The target is a YolD-like protein from Marininema, or possibly one domain of it. The site studied here is a mostly helical surface that mixes hydrophobic and charged side chains, with a stretch of strand and loop at one edge.

Target sequence: MSKTTYELVFDQRLQIRKPLLHVDYEELSLEEQEQFEWLCQEICAEIPPRIQELEAIYMKSFEVLYFAEDDATFFQLTTEMNELSCLIADLNVLFLHIEGKFIQTSVHA

The binder was a nanobody, numbered here sequentially along its chain.

Starting sequence: QVQLVESGGGLVQAGGSLRLACIASGRTSDPKTMAWFRQAPGKEREFVAAIILIAGSTYYGESVKGRFTISRDNAKNTVYLQMNRLKPEDTAVYFCAASTLYLPPGLPPEDYDFWGQGTQVTVSS

Modelled complex:
């Protein structure tokens, strides 16, 4: 099967695009490298707002937990809050991976 | 797997109120986001309201904000849409939708995985 040199894959769980290289970065043409880096910067700009959305849900869930009156509600809340924490953590890892690997070479900050 | 059943549709005079209900059932996982969409004849499905079930966070389409209220019954995975000050323009088939994901507000119908069959709401002038 013929393949592209890179692609963006949408992660349904995280609701974020992820970059995927099919070749080493150095094998991309200069034009491809510029376009790939630009897309990675765009993805990194999308991640903090998504984290903020999930953090808001987490914090509201914590408020509901504080007033929970039965064990079933308590268990459901804590289970889903753990899920939210994992999503937030995975988004932070994704951000750091993209920034450090694909943008670091062109950023002088 | 999630199954959705709507109820509460009907005929009402302008200025009136209706309360729609959507009961979610399933064996493998509970939905995390539930929403109402509506479709008038000859138009595309329009976002009406959504709720994040665990947190109770709510979101509304601009045309219904202040008039409609989405809410939930934690014990039975039932979501309600209280529709007040109804207008003839609110006439549509109302669909309940659900996702097992924490969806951003206002996403198009394509991002929802489970749908009810719809209930007709008709608002006469």
């Amino acid at each position: 099967m013929s393949k592209t040199t890179y692609e963006l894959v949408f992660d349904q769980r995280l609701q974020i695009r992820k970059p995927l290289l099919h070749v080493d970065y150095e094998e991309l043409s200069l034009e491809e490298q510029e376009q790939f880096e630009w897309l990675c910067q765009e993805i990194c700009a999308e991640i903090p707002p998504r984290i903020q959305e999930l953090e808001a849900i987490y914090m509201k869930s914590f408020e509901v937990l504080y007033f929970a009156e039965d064990d079933a509600t308590f268990f459901q809340l804590t289970t889903e809050m753990n899920e939210l924490s994992c999503l937030i953590a995975d988004l932070n890892v994704l951000f750091l991976h993209i920034e450090g690997k694909f943008i670091q070479t062109s950023v002088h900050a | 797997q999630v199954q959705l059943v709507e109820s509460g549709g009907g005929l009402v005079q302008a200025g009136g109120s209706l309360r729609l209900a959507c009961i979610a059932s399933g064996r493998t996982s509970d939905p995390k986001t539930m929403a109402w969409f509506r479709q008038a004849p000859g138009k595309e499905r329009e976002f009406v309201a959504a709720i994040i079930l665990i947190a109770g966070s709510t979101y509304y389409g601009e045309s219904v904000k202040g008039r409609f209220t989405i809410s939930r019954d934690n014990a039975k995975n039932t979501v309600y849409l209280q529709m007040n000050r109804l207008k003839p323009e609110d006439t549509a088939v109302y669909f309940c939708a659900a996702s097992t994901l924490y969806l951003p507000p206002g996403l198009p119908p394509e991002d929802y995985d489970f749908w009810g069959q719809g209930t007709q709401v008709t608002v006469s002038s």

All structures and outcomes below were computed, with a model's assessment of the interface standing in for any experiment.

At the start, the binder's CDR2 lay against target Ile57, Lys60, Gln76, Leu77 and Glu80. CDR3 reached from target Gln12 and Gln15 across to Leu84 and Leu87, and Lys32 of CDR1 formed a salt bridge with target Glu83. Each round mutated the best design so far and was judged against it.

The first round combined A55Q and Y102F. Binder Ala55 had touched target Ile57 and Lys60. Binder Tyr102 had rested against target Ile57, Leu84 and Leu87, with hydrogen bonds to Glu80 and the backbone of Arg50. The pair was predicted to impair binding severely and was dropped. The model could not place the variant reliably, leaving no contacts to explain the loss.

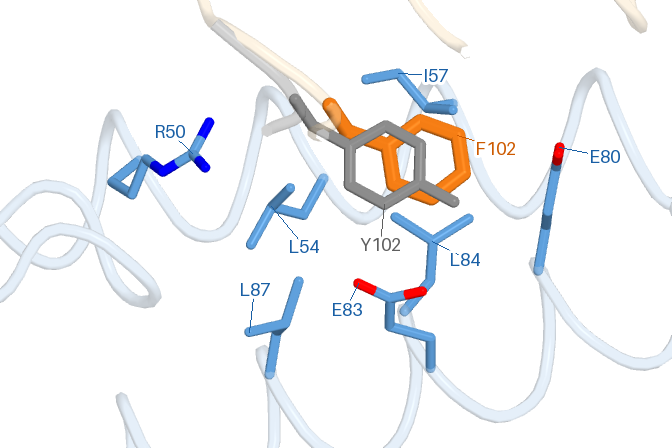
Y102F near target Ile57, Glu80, Leu84 and Leu87, with the old side chain in gray, the new one in orange and target residues in blue. In every panel, a dashed line is a polar contact in that particular model; only those that persist from model to model count as bonds in the text.

Round two tried A55Q with S57N and P104F. Besides the contacts of Ala55, binder Ser57 had grazed target Lys60, and Pro104 in CDR3 had touched target Gln15 and Arg50. This set was predicted to improve binding, and all three were kept. Gln55 retained alanine's contacts and hydrogen-bonded to target Ser61 and Glu80, as suits an amide able to donate and accept. Asn57 met target Ile57 and Lys60, Phe104 lay against target Arg50 and Glu53, and binder Tyr59 gained a hydrogen bond to Glu53. Any of these could have contributed.

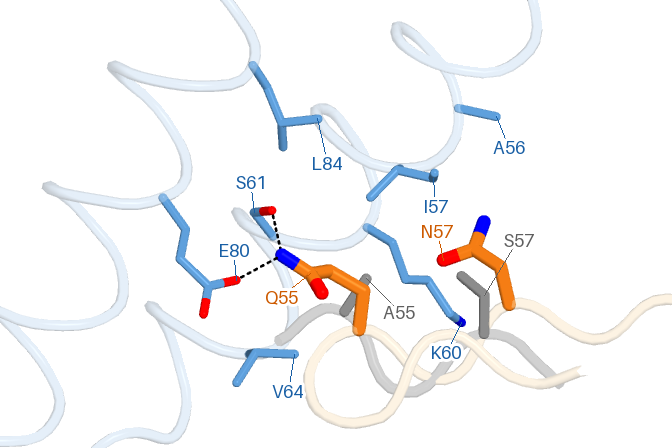
A55Q and S57N beside target Ile57, Lys60, Ser61 and Glu80.

Next came K32L and L107R. Binder Lys32 had leaned on target Glu80 while pairing with Glu83, and Leu107 in CDR3 had only brushed target Gln15. Binding was predicted to be greatly impaired, and neither was retained. No dependable complex emerged, so the effects of removing one positive charge and adding another could not be separated.

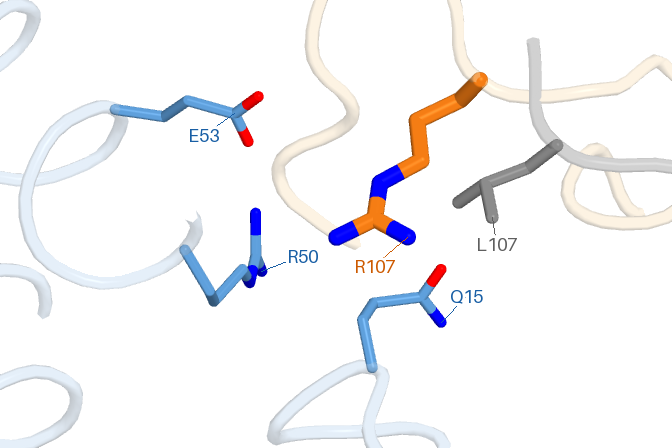
L107R with target Gln15, Arg50 and Glu53.

Round four made one mutation, P105E, at a CDR3 position with no consistent target contact. It was predicted to improve binding and was carried forward. Glu105 made no lasting contact either, but binder Phe104 now reached target Ile57, and binder Ile54 regained a contact with target Leu77 lost in round two. Proline restricts the backbone, so replacing it may have let the loop settle differently, though the contacts do not establish this.

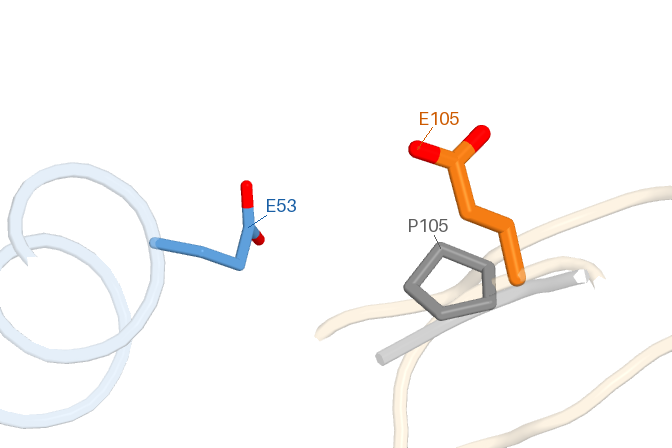
P105E shown with target Glu53.

Q55R, N57I and F104D made up round five. Binder Gln55 had bonded to target Ser61 and Glu80, Asn57 had touched target Ile57, and Phe104 had covered target Arg50, Glu53, Leu54 and Ile57. The prediction was a large impairment of binding, with no trustworthy placement, and the set was discarded. Arginine near target Lys60 and aspartate near target Glu53 could each have met repulsion, but neither was tested alone.

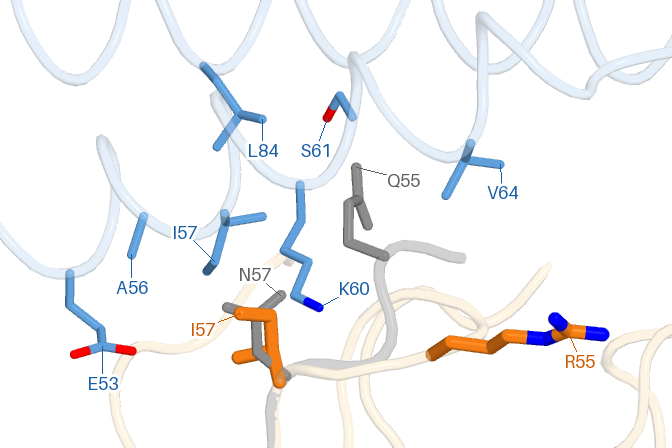
Q55R and N57I, overlaid on the earlier design's pose, near target Ala56, Ile57, Lys60 and Ser61.

Round six paired Q55F with Y102N, replacing the binder's hydrogen-bonding glutamine and the tyrosine that lay against target Ile57, Leu84 and Leu87. These mutations were predicted to impair binding heavily and were not kept. The nanobody shifted, and its salt bridge moved from target Glu83 to Glu80. Phe55 found hydrophobic neighbors, including target Leu77, Met81 and Leu84, but could not reproduce the amide's hydrogen bonds. Asn102 bonded to target Glu80 while leaving the hydrophobic patch. Either loss might have mattered.

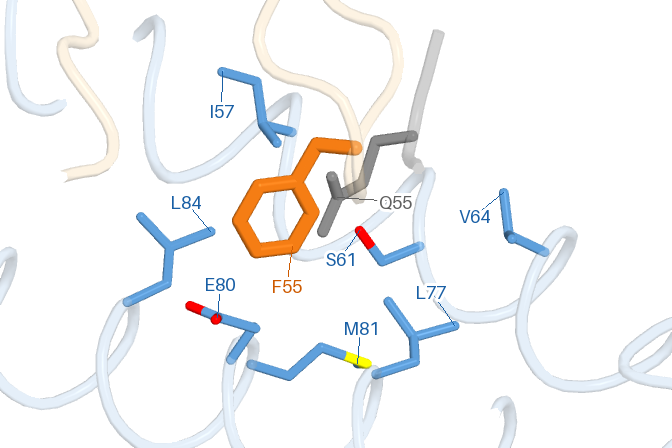
Q55F among target Ile57, Ser61, Leu77, Glu80, Met81 and Leu84.

In round seven, D30P changed a CDR1 residue that skimmed target Gln76, and I54L changed a CDR2 residue lying against target Gln76 and Leu77. Together they were predicted to improve binding, and both joined the best design so far. Pro30 still only skimmed Gln76, while binder Leu54 added contact with target Glu80. Leucine's different branching may have fitted better, or proline may have steadied CDR1.

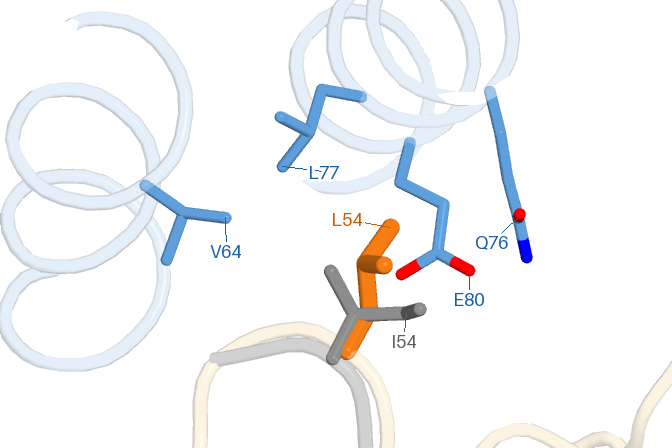
I54L beside target Val64, Gln76, Leu77 and Glu80.

Round eight tested N57M alone, where the binder's asparagine had touched target Ile57. Methionine was predicted to impair binding, so asparagine stayed. The longer side chain reached target Ala56, Ile57 and Lys60, but binder Ile52 lost target Ile57 and binder Tyr59 lost Glu53. A residue can apparently gain contacts of its own while costing its neighbors theirs.

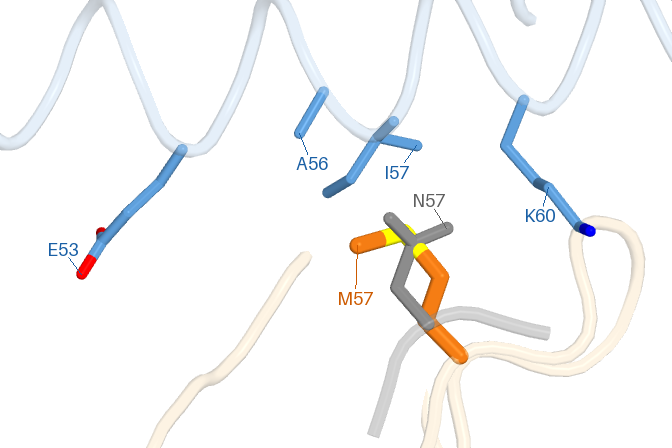
N57M with target Glu53, Ala56, Ile57 and Lys60.

L54I and F104R followed. Binder Leu54 had contacted target Gln76, Leu77 and Glu80, and Phe104 had spanned target Arg50, Glu53, Leu54 and Ile57. The model predicted impaired binding, and both were set aside. Isoleucine kept the same partners as leucine. Arg104 formed a salt bridge with target Glu53 but left target Leu54 and Ile57, and binder Tyr59 again lost Glu53. An exposed salt bridge may have been poor compensation, although L54I could share the blame.

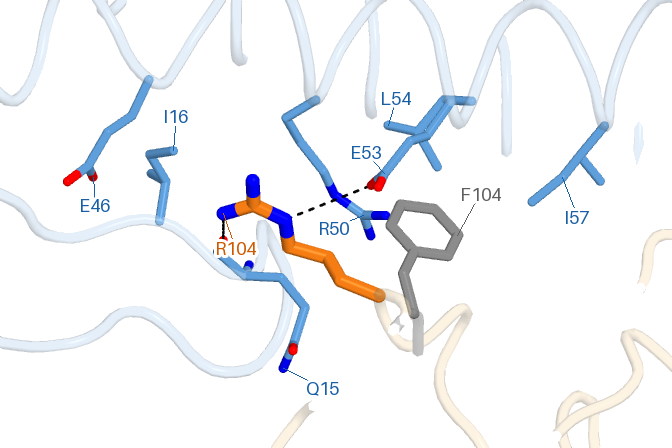
F104R near target Gln15, Arg50, Glu53, Leu54 and Ile57.

Round ten brought together P30D, Y59P and D111S. Binder Pro30 had grazed target Gln76, Tyr59 had hydrogen-bonded to target Glu53, and Asp111 in CDR3 to target Gln12 and Gln15. Binding was predicted to be impaired, and none was adopted. Asp30 and Pro59 made no regular contact, and Ser111 kept only the bond to Gln15. Losing the tyrosine's hold on Glu53 was one plausible cause, and proline could also have disturbed the local backbone.

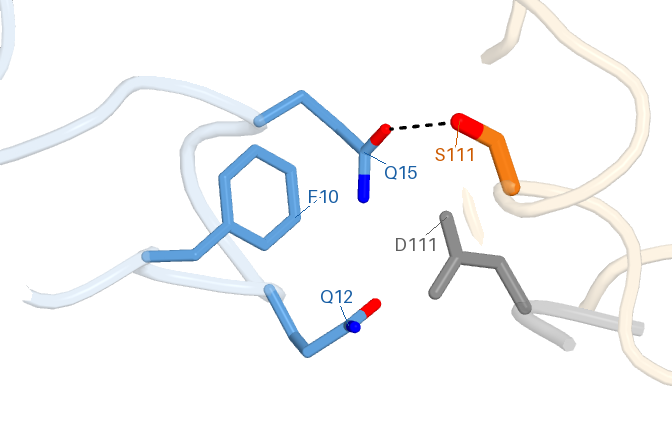
D111S with target Phe10, Gln12 and Gln15.

Round eleven combined Q55G with Y102F. Binder Gln55 had bridged target Ser61 and Glu80, and Tyr102 had bonded to target Arg50 and Glu80 amid Leu54, Ile57, Leu84 and Leu87. A steep impairment of binding was predicted, and the pair was rejected. Gly55 scarcely reached target Lys60, and Phe102 held only Leu84 and Leu87. Binder Leu54 moved from target Gln76 and Leu77 toward Ile57 and Ser61, suggesting that CDR2 had slipped toward the space glutamine vacated.

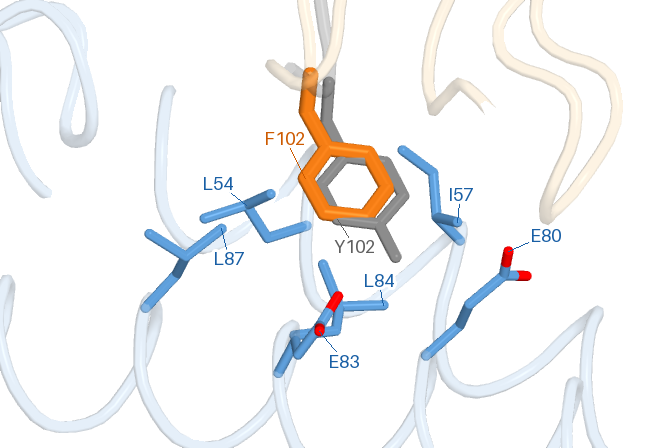
Y102F among target Leu54, Ile57, Glu80, Leu84 and Leu87.

P31L, K32I and Y102F were tried in round twelve. Binder Pro31 had lacked a regular partner, Lys32 had paired with target Glu83, and Tyr102 had bonded to target Arg50 and Glu80. Predicted binding was essentially unchanged, so the best design so far stood. Leu31 brushed target Glu80, Ile32 rested against it, and Phe102 touched target Ile57, Glu80 and Leu84. The salt bridge thus seemed dispensable here, making its removal an unlikely sole explanation for round three.

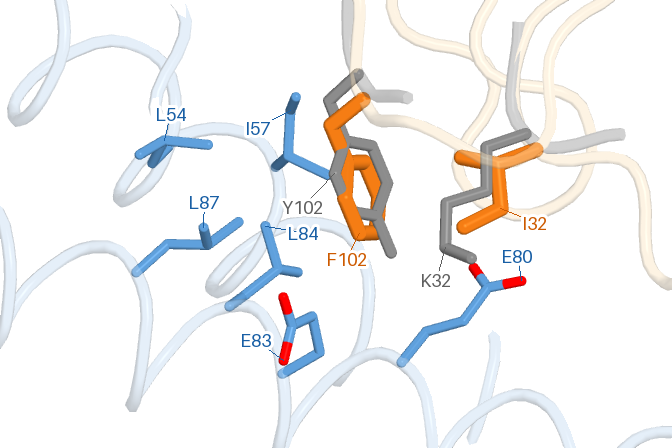
Y102F and K32I near target Ile57, Glu80, Glu83 and Leu84.

Round thirteen isolated Y102F, removing just the hydroxyl from the binder residue that had bonded to target Arg50 and Glu80. It was predicted to leave binding about the same and was not adopted. The hydrogen bonds vanished, but the ring still met target Ile57, Glu80, Leu84 and Leu87. The ring therefore appeared to matter more than the hydroxyl, which pointed to Q55G as the main problem in round eleven. The loss in round one, on a different background, remained unexplained.

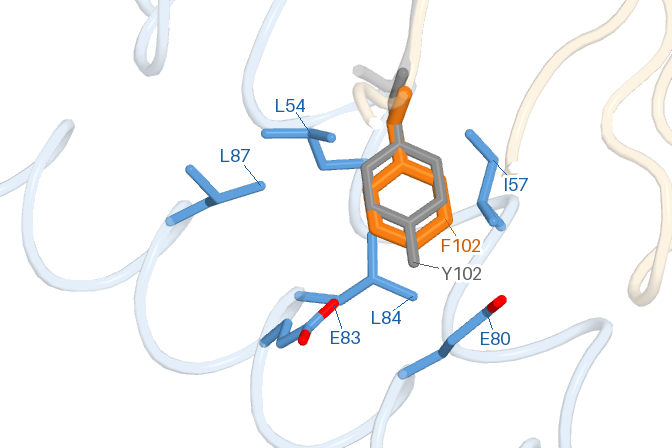
Y102F with target Leu54, Ile57, Glu80, Leu84 and Leu87.

Round fourteen joined M34V to Y102F. Binder Met34 in CDR1 had made no persistent target contact, while Tyr102 had occupied the patch around target Ile57 and Leu84. No appreciable change in binding was predicted, and neither was kept. Val34 also stayed clear of the target, and Phe102 touched target Ile57, Glu80 and Leu84, consistent with an aromatic ring being sufficient there.

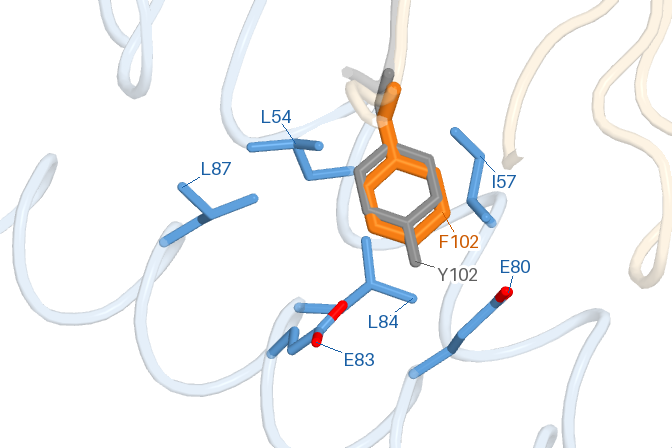
Y102F beside target Ile57, Glu80, Leu84 and Leu87.

In round fifteen, D111G removed the binder side chain that had hydrogen-bonded to target Gln12 and Gln15. Predicted binding held roughly level, and aspartate was retained. Gly111 only grazed Gln12. Binder Phe104 left target Leu54 and Ile57, gaining contact with Pro49 and a backbone hydrogen bond with Gln15. Either the aspartate's bonds were worth little, or this rearrangement of CDR3 made up for them.

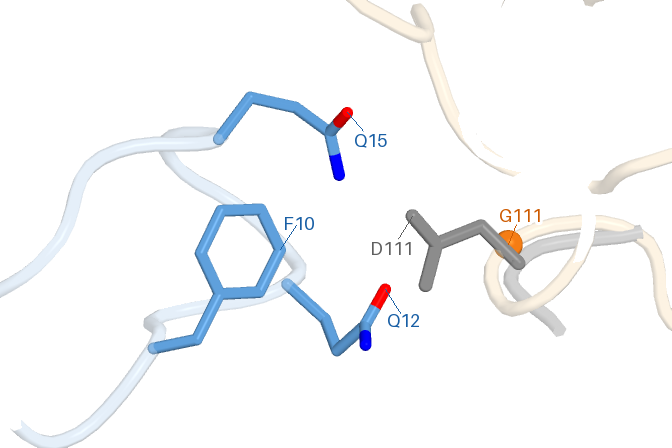
D111G near target Phe10, Gln12 and Gln15.

Round sixteen paired Q55S with Y102F, again altering the binder residues that had both bonded to target Glu80. The pair was predicted to impair binding and was dropped. Ser55 touched target Lys60 and Ser61 but lost Ile57 and the hydrogen bonds, while Phe102 sat as it had alone. Since Y102F by itself was neutral, serine was the likely cause, probably being too short to do glutamine's job.

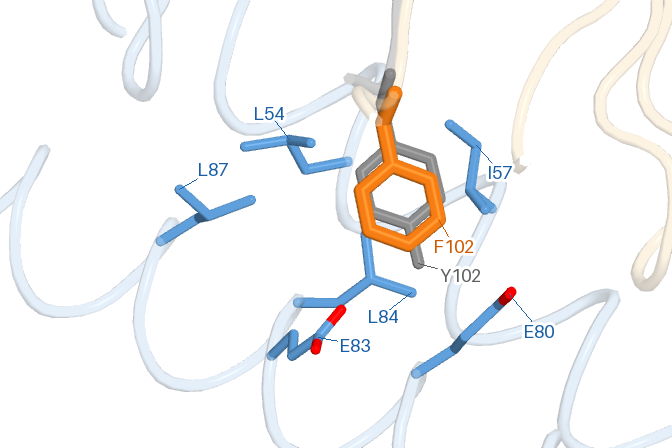
Y102F shown with target Ile57, Glu80, Leu84 and Leu87.

Round seventeen tried Y59L, L101M and Y102R. Binder Tyr59 had bonded to target Glu53, Leu101 had lightly touched target Gln12, Arg13 and Gln15, and Tyr102 had covered the hydrophobic patch. Binding was predicted to be sharply impaired, and the set was discarded. The model found no convincing arrangement. A charge among the target's leucines could have been costly, as could losing Tyr59, but the causes were not separable.

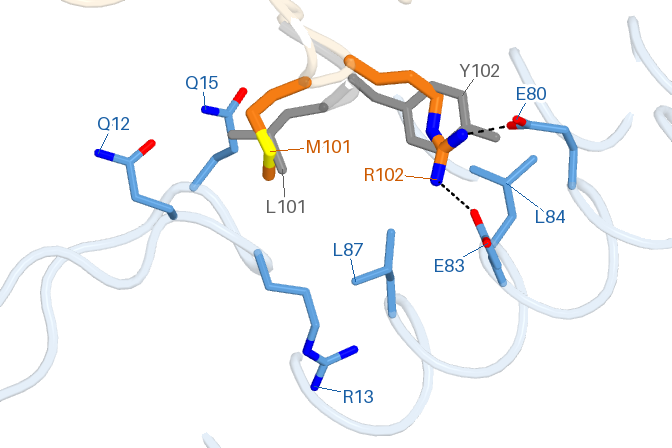
Y102R and L101M with target Gln12, Arg13, Gln15, Glu80, Leu84 and Leu87.

The best design overall came from round seven and carried D30P, I54L, A55Q, S57N, P104F and P105E. It was predicted to bind far better than the starting nanobody, with moderate confidence in the modelled interface.

Final sequence: QVQLVESGGGLVQAGGSLRLACIASGRTSPPKTMAWFRQAPGKEREFVAAIILLQGNTYYGESVKGRFTISRDNAKNTVYLQMNRLKPEDTAVYFCAASTLYLFEGLPPEDYDFWGQGTQVTVSS

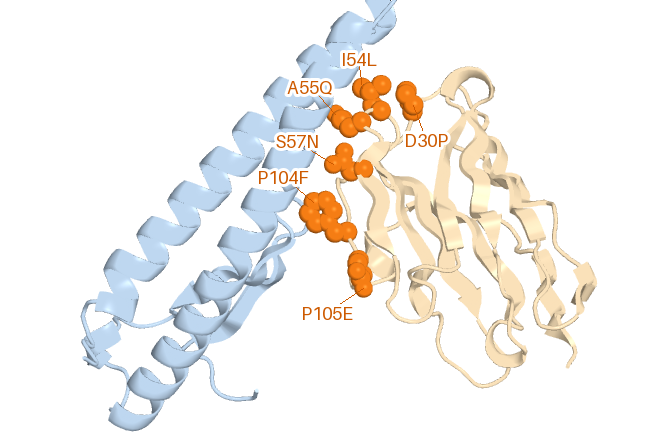
The final complex, with the target in pale blue, the binder in pale orange and the side chains that differ from the start as orange spheres.

For this target, the predictions favor hydrophobic coverage of the helical patch around Ile57, Leu84 and Leu87, with polar partners along its rim. Binder position 102 suited an aromatic ring, with phenylalanine matching tyrosine in the improved design. Position 55 suited glutamine, which reached target Ser61 and Glu80. Supporting these were binder Phe104 over target Arg50 and Glu53, Leu54 against target Gln76 and Leu77, a compact Asn57, and Tyr59 bonding to target Glu53. Much of that support was inferred from combined mutations. Glutamate was preferred to proline at binder position 105 despite making no steady contact, while the polar bonds of binder Lys32 and Asp111 appeared replaceable.

The predictions argue against shortening the side chain at binder position 55 or putting methionine at 57. With less certainty, because other mutations came along, they also disfavor arginine or phenylalanine at 55, asparagine or arginine at 102, a charge at 104, and the loss of Tyr59.